# Editing a nanobody against a cupin domain

A protein surface that mixes hydrocarbon with charge sets a binder two tasks: it must shield the greasy side chains from water, and it must leave the polar groups either solvated or paired. The target here, an (S)-ureidoglycine aminohydrolase cupin domain-containing protein from Pseudomonadota, presents such a surface, with acidic loop residues beside aliphatic and aromatic ones.

Target sequence: MAIKKFGTYKAPNVAPITEDLDWWTPVEGKPTMKTWIENATADGQYLTGYWEATPGSYRVTYGVDEFIHMFEGKVTLTADGEAPQHFQAGDTFQIEKGWTGIWKTEETVRKCFAIRVS

Starting nanobody: QVQLVESGGGLVQAGGSLRLSCAASGRTFWISGMGWFRQAPGKERDIVAAIRFKSGSTYYADSVKGRFTISRDNAKNTVYLQMNSLKPEDTAVYYCNAGFYLGGKLYPTASWGQGTQVTVSS

Structure prediction before any mutation:
């Protein structure tokens, strides 16, 4: 297949995974998340889709590089030992593997993502 | 990178048993599951069994269900595959891999170890 058309972030083509990602640890509030894998390559190494998180904080260490575009919300990302960085609806950024810190969802985040597993 | 070392393979008669071991080392902080895969000559590498670290939930391919058991050392990135009632069709190189577990599925790394040969004679 040459082109795969996704659903929209408001109406994804797949059912959400409603469990938290295992390596994300809640540390403040009662955040939840949903993940929609709109596509995965046959080798499972490149995943793309949508993600939602409700207000609260998780501690996380990234094992992958992640491309992010935020459709809605506000997030504060604080790497261990560094000043917080703020992102909001319309922002595009990348988190590189090895990043360790706090993901604080200030307002419900809805984003698209791309990750490579290896 | 994650390094994967498989061991425990060998030659065994049909109906016999083997226990495989796998250790993951290196950059393992993001691993939330591990699994066993096998590749017979001329065939694709297929998943055999997987375990999610958080819940202990397991997956088994239909061809091995009831005969193989995956388990892990709770404190380590080490998993085992107990293989009972072995059949000639189980002959393959067995690989472990590790990765993240999402939506009931293991997404393993693209890096593979050397594997361990299992040969089941009739």
């Amino acid at each position: 297949m040459a082109i795969k058309k996704f659903g929209t972030y408001k109406a994804p083509n797949v059912a959400p995974i409603t469990e938290d990602l295992d390596w994300w640890t809640p540390v403040e509030g009662k955040p939840t998340m949903k993940t929609w894998i709109e596509n995965a390559t046959a080798d499972g190494q490149y995943l793309t889709g949508y993600w939602e998180a409700t207000p609260g904080s998780y501690r996380v260490t990234y094992g992958v590089d992640e491309f992010i575009h935020m459709f809605e919300g506000k997030v504060t990302l604080t790497a261990d030992g560094e000043a917080p960085q703020h992102f909001q609806a319309g922002d595009t950024f990348q988190i590189e593997k090895g990043w360790t810190g706090i993901w604080k969802t200030e307002e419900t985040v809805r984003k698209c993502f791309a990750i490579r597993v290896s | 990178q994650v390094q994967l070392v498989e061991s425990g393979g060998g030659l065994v008669q049909a109906g016999g048993s083997l226990r495989l071991s796998c250790a993951a080392s290196g950059r393992t902080f993001w691993i939330s599951g591990m699994g066993w895969f096998r590749q017979a000559p001329g065939k694709e590498r297929d998943i055999v069994a997987a375990i999610r670290f958080k819940s202990g939930s397991t997956y088994y391919a239909d061809s091995v269900k009831g005969r193989f058991t995956i388990s892990r050392d709770n404190a380590k990135n080490t998993v085992y595959l107990q293989m009972n009632s072995l059949k000639p069709e189980d002959t393959a190189v067995y690989y472990c891999n590790a990765g993240f577990y999402l939506g009931g599925k293991l997404y393993p790394t693209a890096s593979w170890g050397q594997g361990t040969q299992v040969t089941v004679s009739s």

All structures and binding changes described here are computational predictions, not experimental observations. Each mutant is compared with the template, the best design so far. Edits are always in the binder, and numbering is sequential along each chain rather than by an antibody scheme.

## p.Phe29Met

Phe29, in CDR1, rests against target Thr61, Tyr62 and Gly63. The prediction for p.Phe29Met is a probably neutral change, and the template stays. Methionine keeps target Thr61 and Gly63, while binder Trp30 gains target Trp23 and Val64, and binder Phe100 gains target Leu21. The ring at position 29 appears replaceable.

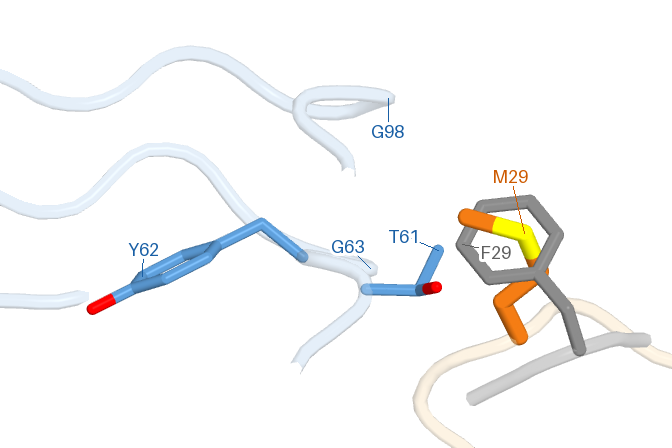
The p.Phe29Met edit beside target Thr61, Tyr62 and Gly63, with the old side chain gray, the new one orange and target residues blue. In every panel, a dashed line is a polar contact in that particular model; the discussion ignores those that don't recur across predictions.

## p.Tyr107Glu

Tyr107, in CDR3, covers target Ile37, Gly44 and Leu47. Carrying p.Tyr107Glu, the binder is expected to attach far less firmly. No reliable pose emerges, plausibly because a carboxylate is costly to bury against hydrocarbon.

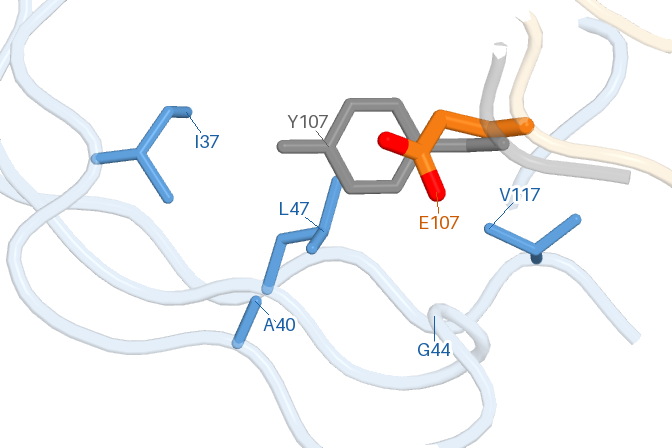
The p.Tyr107Glu edit with target Ile37, Gly44 and Leu47.

## p.Arg52His, p.Gly103Phe and p.Pro108Leu

Arg52, in CDR2, forms salt bridges with target Glu19 and Asp22. In CDR3, Gly103 grazes target Ile17, and Pro108 has a backbone hydrogen bond to target Gln45. The model suggests that these edits leave affinity far lower than before. The binder cannot be placed with confidence. Lost charge pairing is a reasonable suspect, but no edit is isolated.

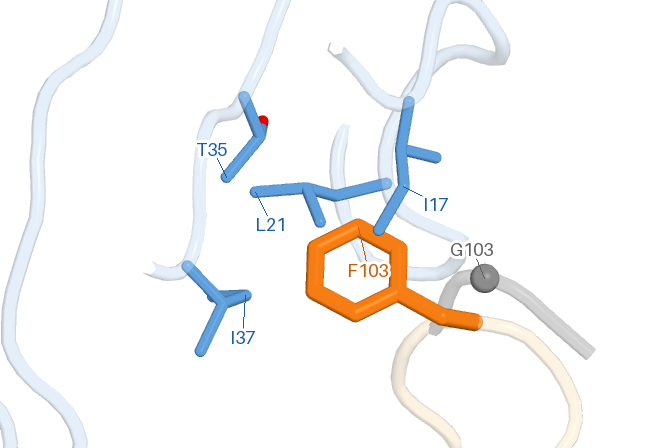
The p.Gly103Phe edit with target Ile17, Leu21, Thr35 and Ile37.

## p.Tyr107Thr

A small polar side chain replaces the ring lying on target Ile37, Gly44 and Leu47. The p.Tyr107Thr mutant shows reduced predicted binding, and its pose is uncertain. Threonine is uncharged, so the lost aromatic surface probably matters in its own right.

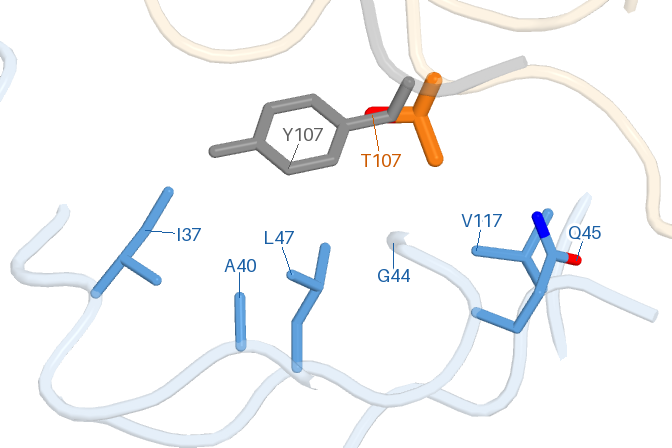
The p.Tyr107Thr edit with target Ile37, Gly44 and Leu47.

## p.Trp30Leu, p.Tyr101Glu and p.Tyr107Val

Trp30, in CDR1, lies on target Gly63. In CDR3, Tyr101 brushes target Asp22, and Tyr107 covers the patch around target Leu47. When these edits are introduced, the modelled complex is far weaker and has no dependable geometry. Removing three rings and placing an acid near an acid could each contribute.

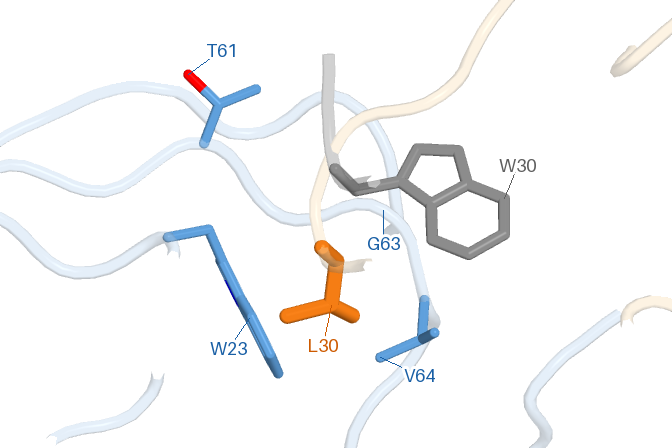
The p.Trp30Leu edit, laid onto the earlier design's pose, with target Trp23, Gly63 and Val64.

## p.Tyr101Ser

Tyr101 makes only glancing contact with target Asp22. The computed effect of p.Tyr101Ser on binding is negative, so the starting design remains the template. Serine keeps that marginal contact, while binder Trp30 gains target Val117 and binder Leu102 gains target Thr35. These contacts do not explain the loss; perhaps the ring supports the shape of CDR3.

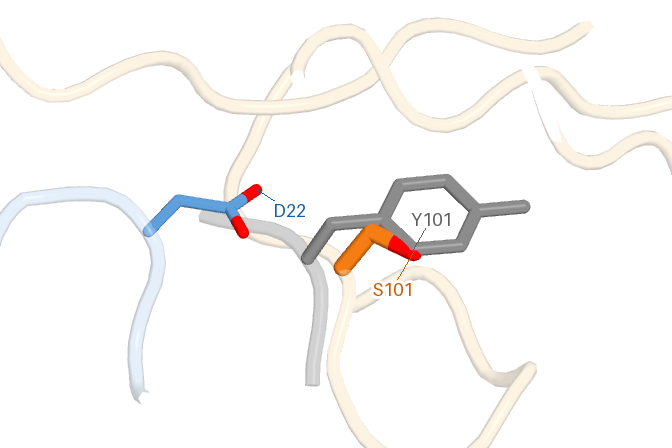
The p.Tyr101Ser edit with target Asp22.

## p.Arg27Tyr, p.Pro108Ala and p.Thr109Ser

Arg27, in CDR1, leans on target Lys97. Pro108 bonds through its backbone to target Gln45, and Thr109 skims target Gln45, Val117 and Ser118. The prediction is a probably better binder, and this mutant becomes the template.

Tyr27 finds no steady partner, Ala108 keeps the backbone bond, and Ser109 stays peripheral. Separating two positive charges or freeing the backbone from proline might help, but the credit cannot be assigned.

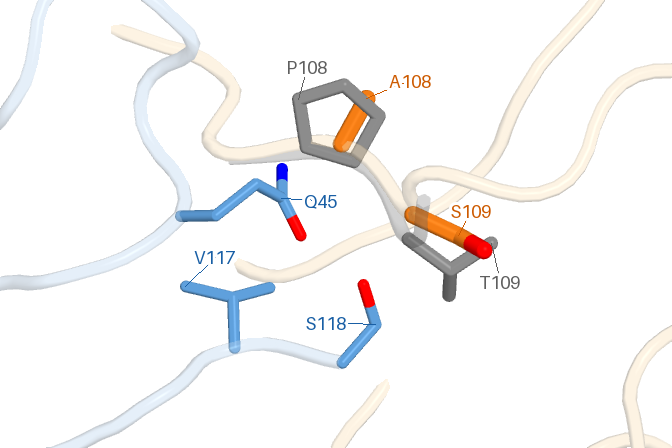
The p.Pro108Ala and p.Thr109Ser edits with target Gln45, Val117 and Ser118.

## p.Trp30Tyr, p.Leu102Ile and p.Ala108Pro

In this template, Trp30 touches target Gly63 and hydrogen-bonds to its backbone. Leu102, in CDR3, meets target Ile17, Glu19 and Leu21, while Ala108 bonds to target Gln45. Carrying these edits, the binder is predicted to attach less firmly.

Tyr30 lacks the hydrogen bond, Ile102 trades target Glu19 for Thr35, and binder Phe100 loses target Val117. Pro108 retains the backbone bond. Several small disturbances may add up.

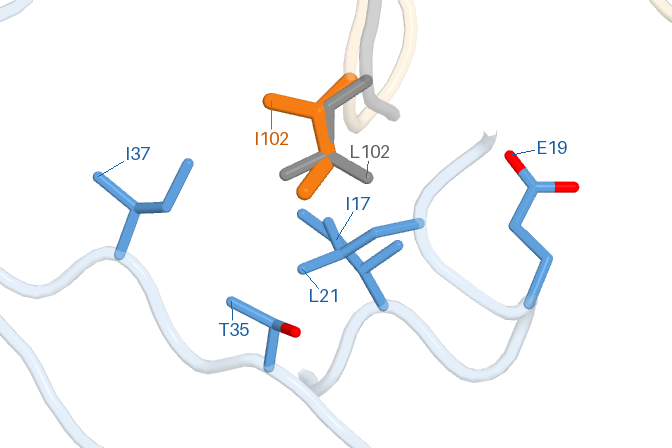
The p.Leu102Ile edit with target Ile17, Glu19, Leu21 and Thr35.

## p.Phe29Tyr, p.Arg52Ala and p.Leu102Val

Phe29 lies along target Thr61 to Gly63, Arg52 pairs with target Glu19 and Asp22, and Leu102 meets target Ile17, Glu19 and Leu21. The model suggests that the edits leave affinity much lower, with no trustworthy pose. Alanine cannot form salt bridges and valine has less reach than leucine, though neither explanation is tested alone.

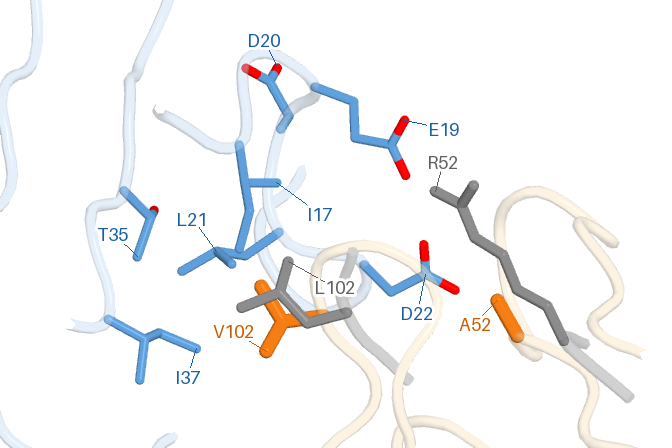
The p.Leu102Val and p.Arg52Ala edits with target Ile17, Glu19, Leu21 and Asp22.

## p.Phe100Trp, p.Leu102Ile and p.Tyr107Arg

Phe100, in CDR3, nestles among target Trp23, Leu47, Ile115 and Val117. Leu102 contacts the loop around target Leu21, and Tyr107 covers target Ile37 and Leu47. This mutant shows greatly reduced predicted binding and cannot be reliably positioned. Arginine on a greasy patch fits the earlier losses at position 107, although the other edits may also spoil the fit.

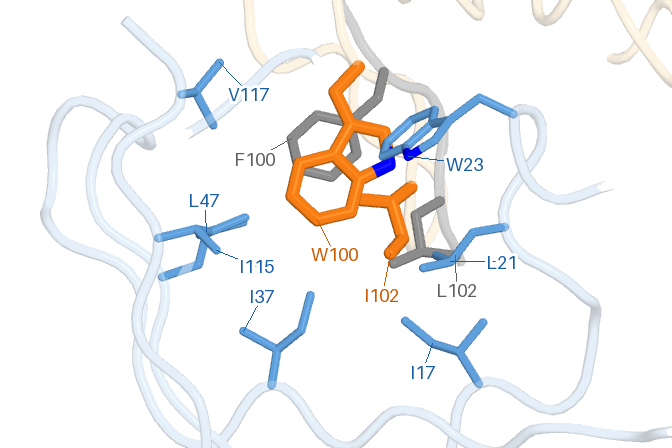
The p.Phe100Trp and p.Leu102Ile edits with target Leu21, Trp23, Leu47 and Val117.

## p.Phe100Ile

A branched hydrocarbon replaces the ring among target Trp23, Leu47, Ile115 and Val117. When p.Phe100Ile is introduced, the modelled complex is about as tight, and the template stays. Ile100 keeps only target Trp23. Binder Leu102 gains target Ile37, and binder Gly103 loses its backbone bond to target Glu19. A sizeable nonaromatic hydrophobe apparently suffices.

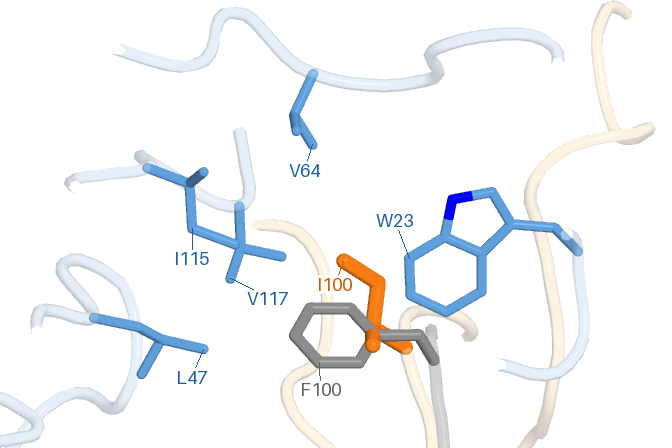
The p.Phe100Ile edit with target Trp23, Leu47, Ile115 and Val117.

## p.Phe29Leu, p.Lys54Tyr and p.Leu102Glu

Phe29 touches target Thr61 to Gly63, and Lys54, in CDR2, lies against target Asp22. Leu102 meets target Ile17, Glu19 and Leu21. The computed effect of these edits on binding is strongly negative, and no pose is credible. Removing a positive charge and adding a negative one beside an acidic loop is a likely cause.

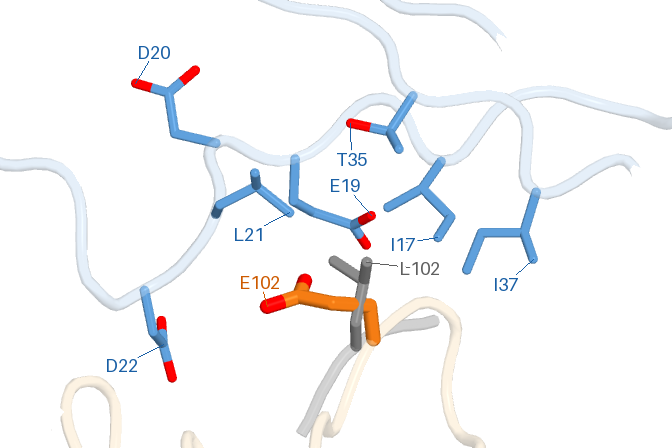
The p.Leu102Glu edit with target Ile17, Glu19, Leu21 and Asp22.

## p.Gly103Pro

Gly103 makes a backbone hydrogen bond to target Glu19. The prediction for p.Gly103Pro is a probably far worse binder, with no settled pose. Proline lacks an amide hydrogen and restricts backbone angles, so it may both break the bond and distort the loop.

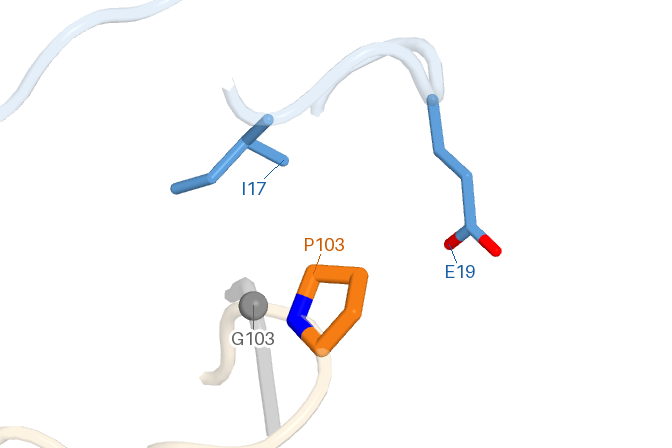
The p.Gly103Pro edit with target Ile17 and Glu19.

## p.Ala108Ile

Ala108 engages target Gln45 through its backbone. Carrying p.Ala108Ile, the binder is expected to attach more firmly, and the edit joins the template. The backbone bond persists, while binder Leu102 loses target Ile17 and binder Gly103 loses its bond to target Glu19. The contacts do not explain the gain; β-branching might favor an extended backbone. Since the Gly103 bond seems dispensable, distortion becomes the likelier problem with proline there.

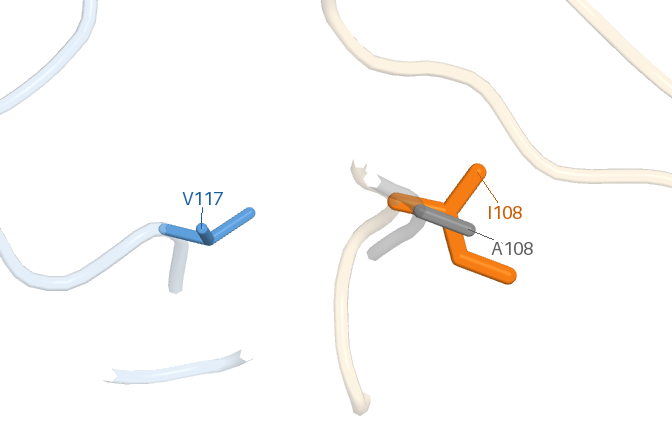
The p.Ala108Ile edit with target Val117.

## p.Tyr27Phe, p.Phe100Ala and p.Ser109Arg

Tyr27 now hydrogen-bonds to the backbone of target Gly98. Phe100 contacts target Trp23, Ile115 and Val117, and Ser109 skims target Gln45, Val117 and Ser118. The model suggests that the edits leave affinity far lower than before.

Phe27 has no steady contact, and Ala100 keeps only target Trp23. Arg109 reaches target Val117 and bonds to the backbone of target Gly44, but binder Ala110 loses its bond to target Ser118. The lost hydroxyl and hydrophobic bulk may outweigh the new contacts.

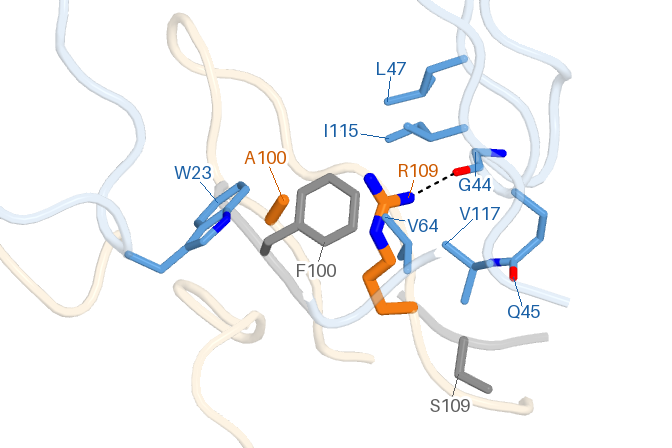
The p.Phe100Ala and p.Ser109Arg edits with target Trp23, Gly44 and Val117.

## p.Phe29Asp

In this template, Phe29 rests only on target Thr61. The p.Phe29Asp mutant shows improved predicted binding and becomes the template. Aspartate keeps that contact, and new hydrogen bonds join binder Tyr27 to target Thr100 and binder Ser109 to target Ser118. As with methionine, the ring seems unnecessary, and the benefit may come indirectly from how the loops settle.

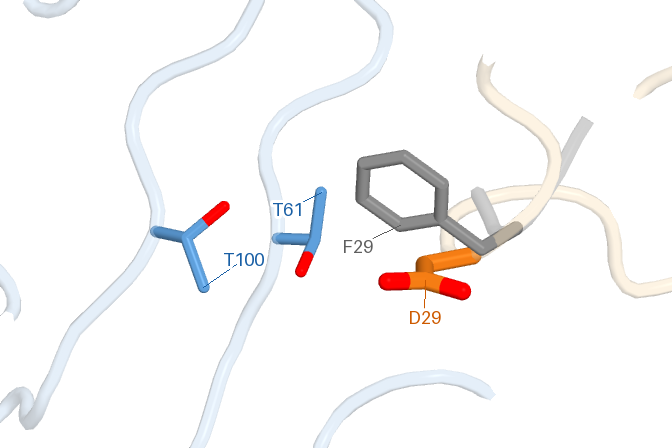
The p.Phe29Asp edit with target Thr61 and Thr100.

## p.Ala110Ser

Ala110, in CDR3, touches target Gln45 and bonds through its backbone to target Ser118. When p.Ala110Ser is introduced, the modelled complex is about as tight, and the template stays. The backbone bond survives, but the Gln45 contact and both newly gained hydrogen bonds disappear, suggesting that those bonds alone do not explain the previous gain.

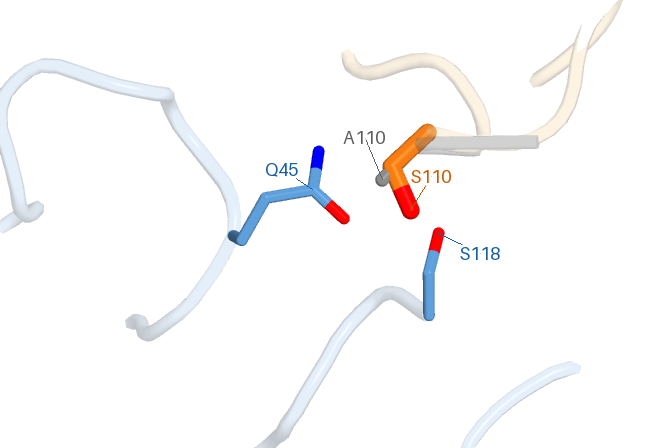
The p.Ala110Ser edit with target Gln45 and Ser118.

## p.Trp30Tyr

Trp30 lies on target Gly63. The computed effect of p.Trp30Tyr on binding is roughly neutral, and the edit is not kept. Tyrosine preserves the contact, although binder Ser109 loses its bond to target Ser118. Either flat ring can presumably cover the backbone that glycine leaves exposed.

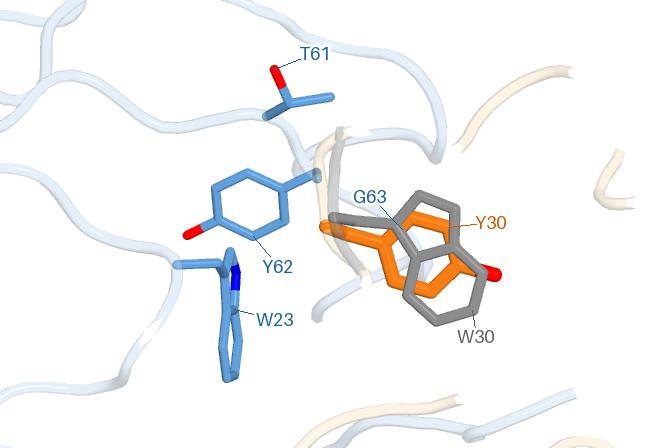
The p.Trp30Tyr edit with target Trp23, Thr61, Tyr62 and Gly63.

## What this target wants from a binder

The best design carries p.Arg27Tyr, p.Phe29Asp, p.Pro108Ile and p.Thr109Ser. It is predicted to bind far better than the start, with a confidently modelled interface.

Final sequence: QVQLVESGGGLVQAGGSLRLSCAASGYTDWISGMGWFRQAPGKERDIVAAIRFKSGSTYYADSVKGRFTISRDNAKNTVYLQMNSLKPEDTAVYYCNAGFYLGGKLYISASWGQGTQVTVSS

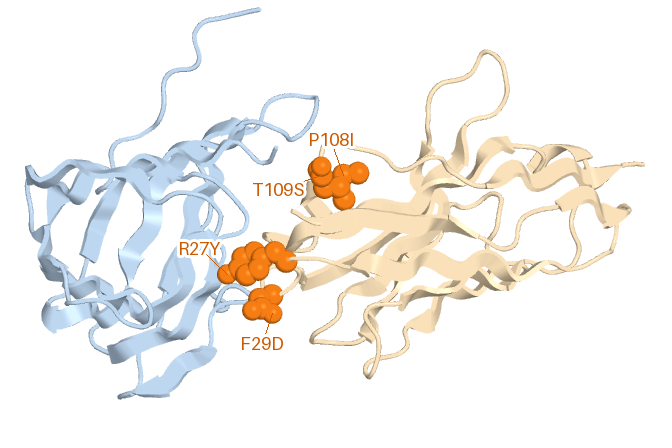
The whole final complex, with the target pale blue, the binder pale orange and side chains that differ from the start as orange spheres.

The predictions favor a hydrophobic CDR3, with Tyr107 over target Leu47 and phenylalanine or isoleucine at position 100 against target Trp23. They also favor keeping Leu102 on target Leu21, and Arg52 and Lys54 facing the target's acidic loop, although these three were changed only alongside other edits.

At the edges, binder positions 108 and 110 supply backbone bonds to target Gln45 and Ser118, with isoleucine preferred to alanine at 108. The favored CDR1 has Tyr27 bonding to target Gly98 and Thr100, aspartate at 29, and either tryptophan or tyrosine at 30.

The predictions disfavor small or charged residues at binder position 107, proline at 103, and serine in place of Tyr101, which seems to matter despite hardly meeting the target.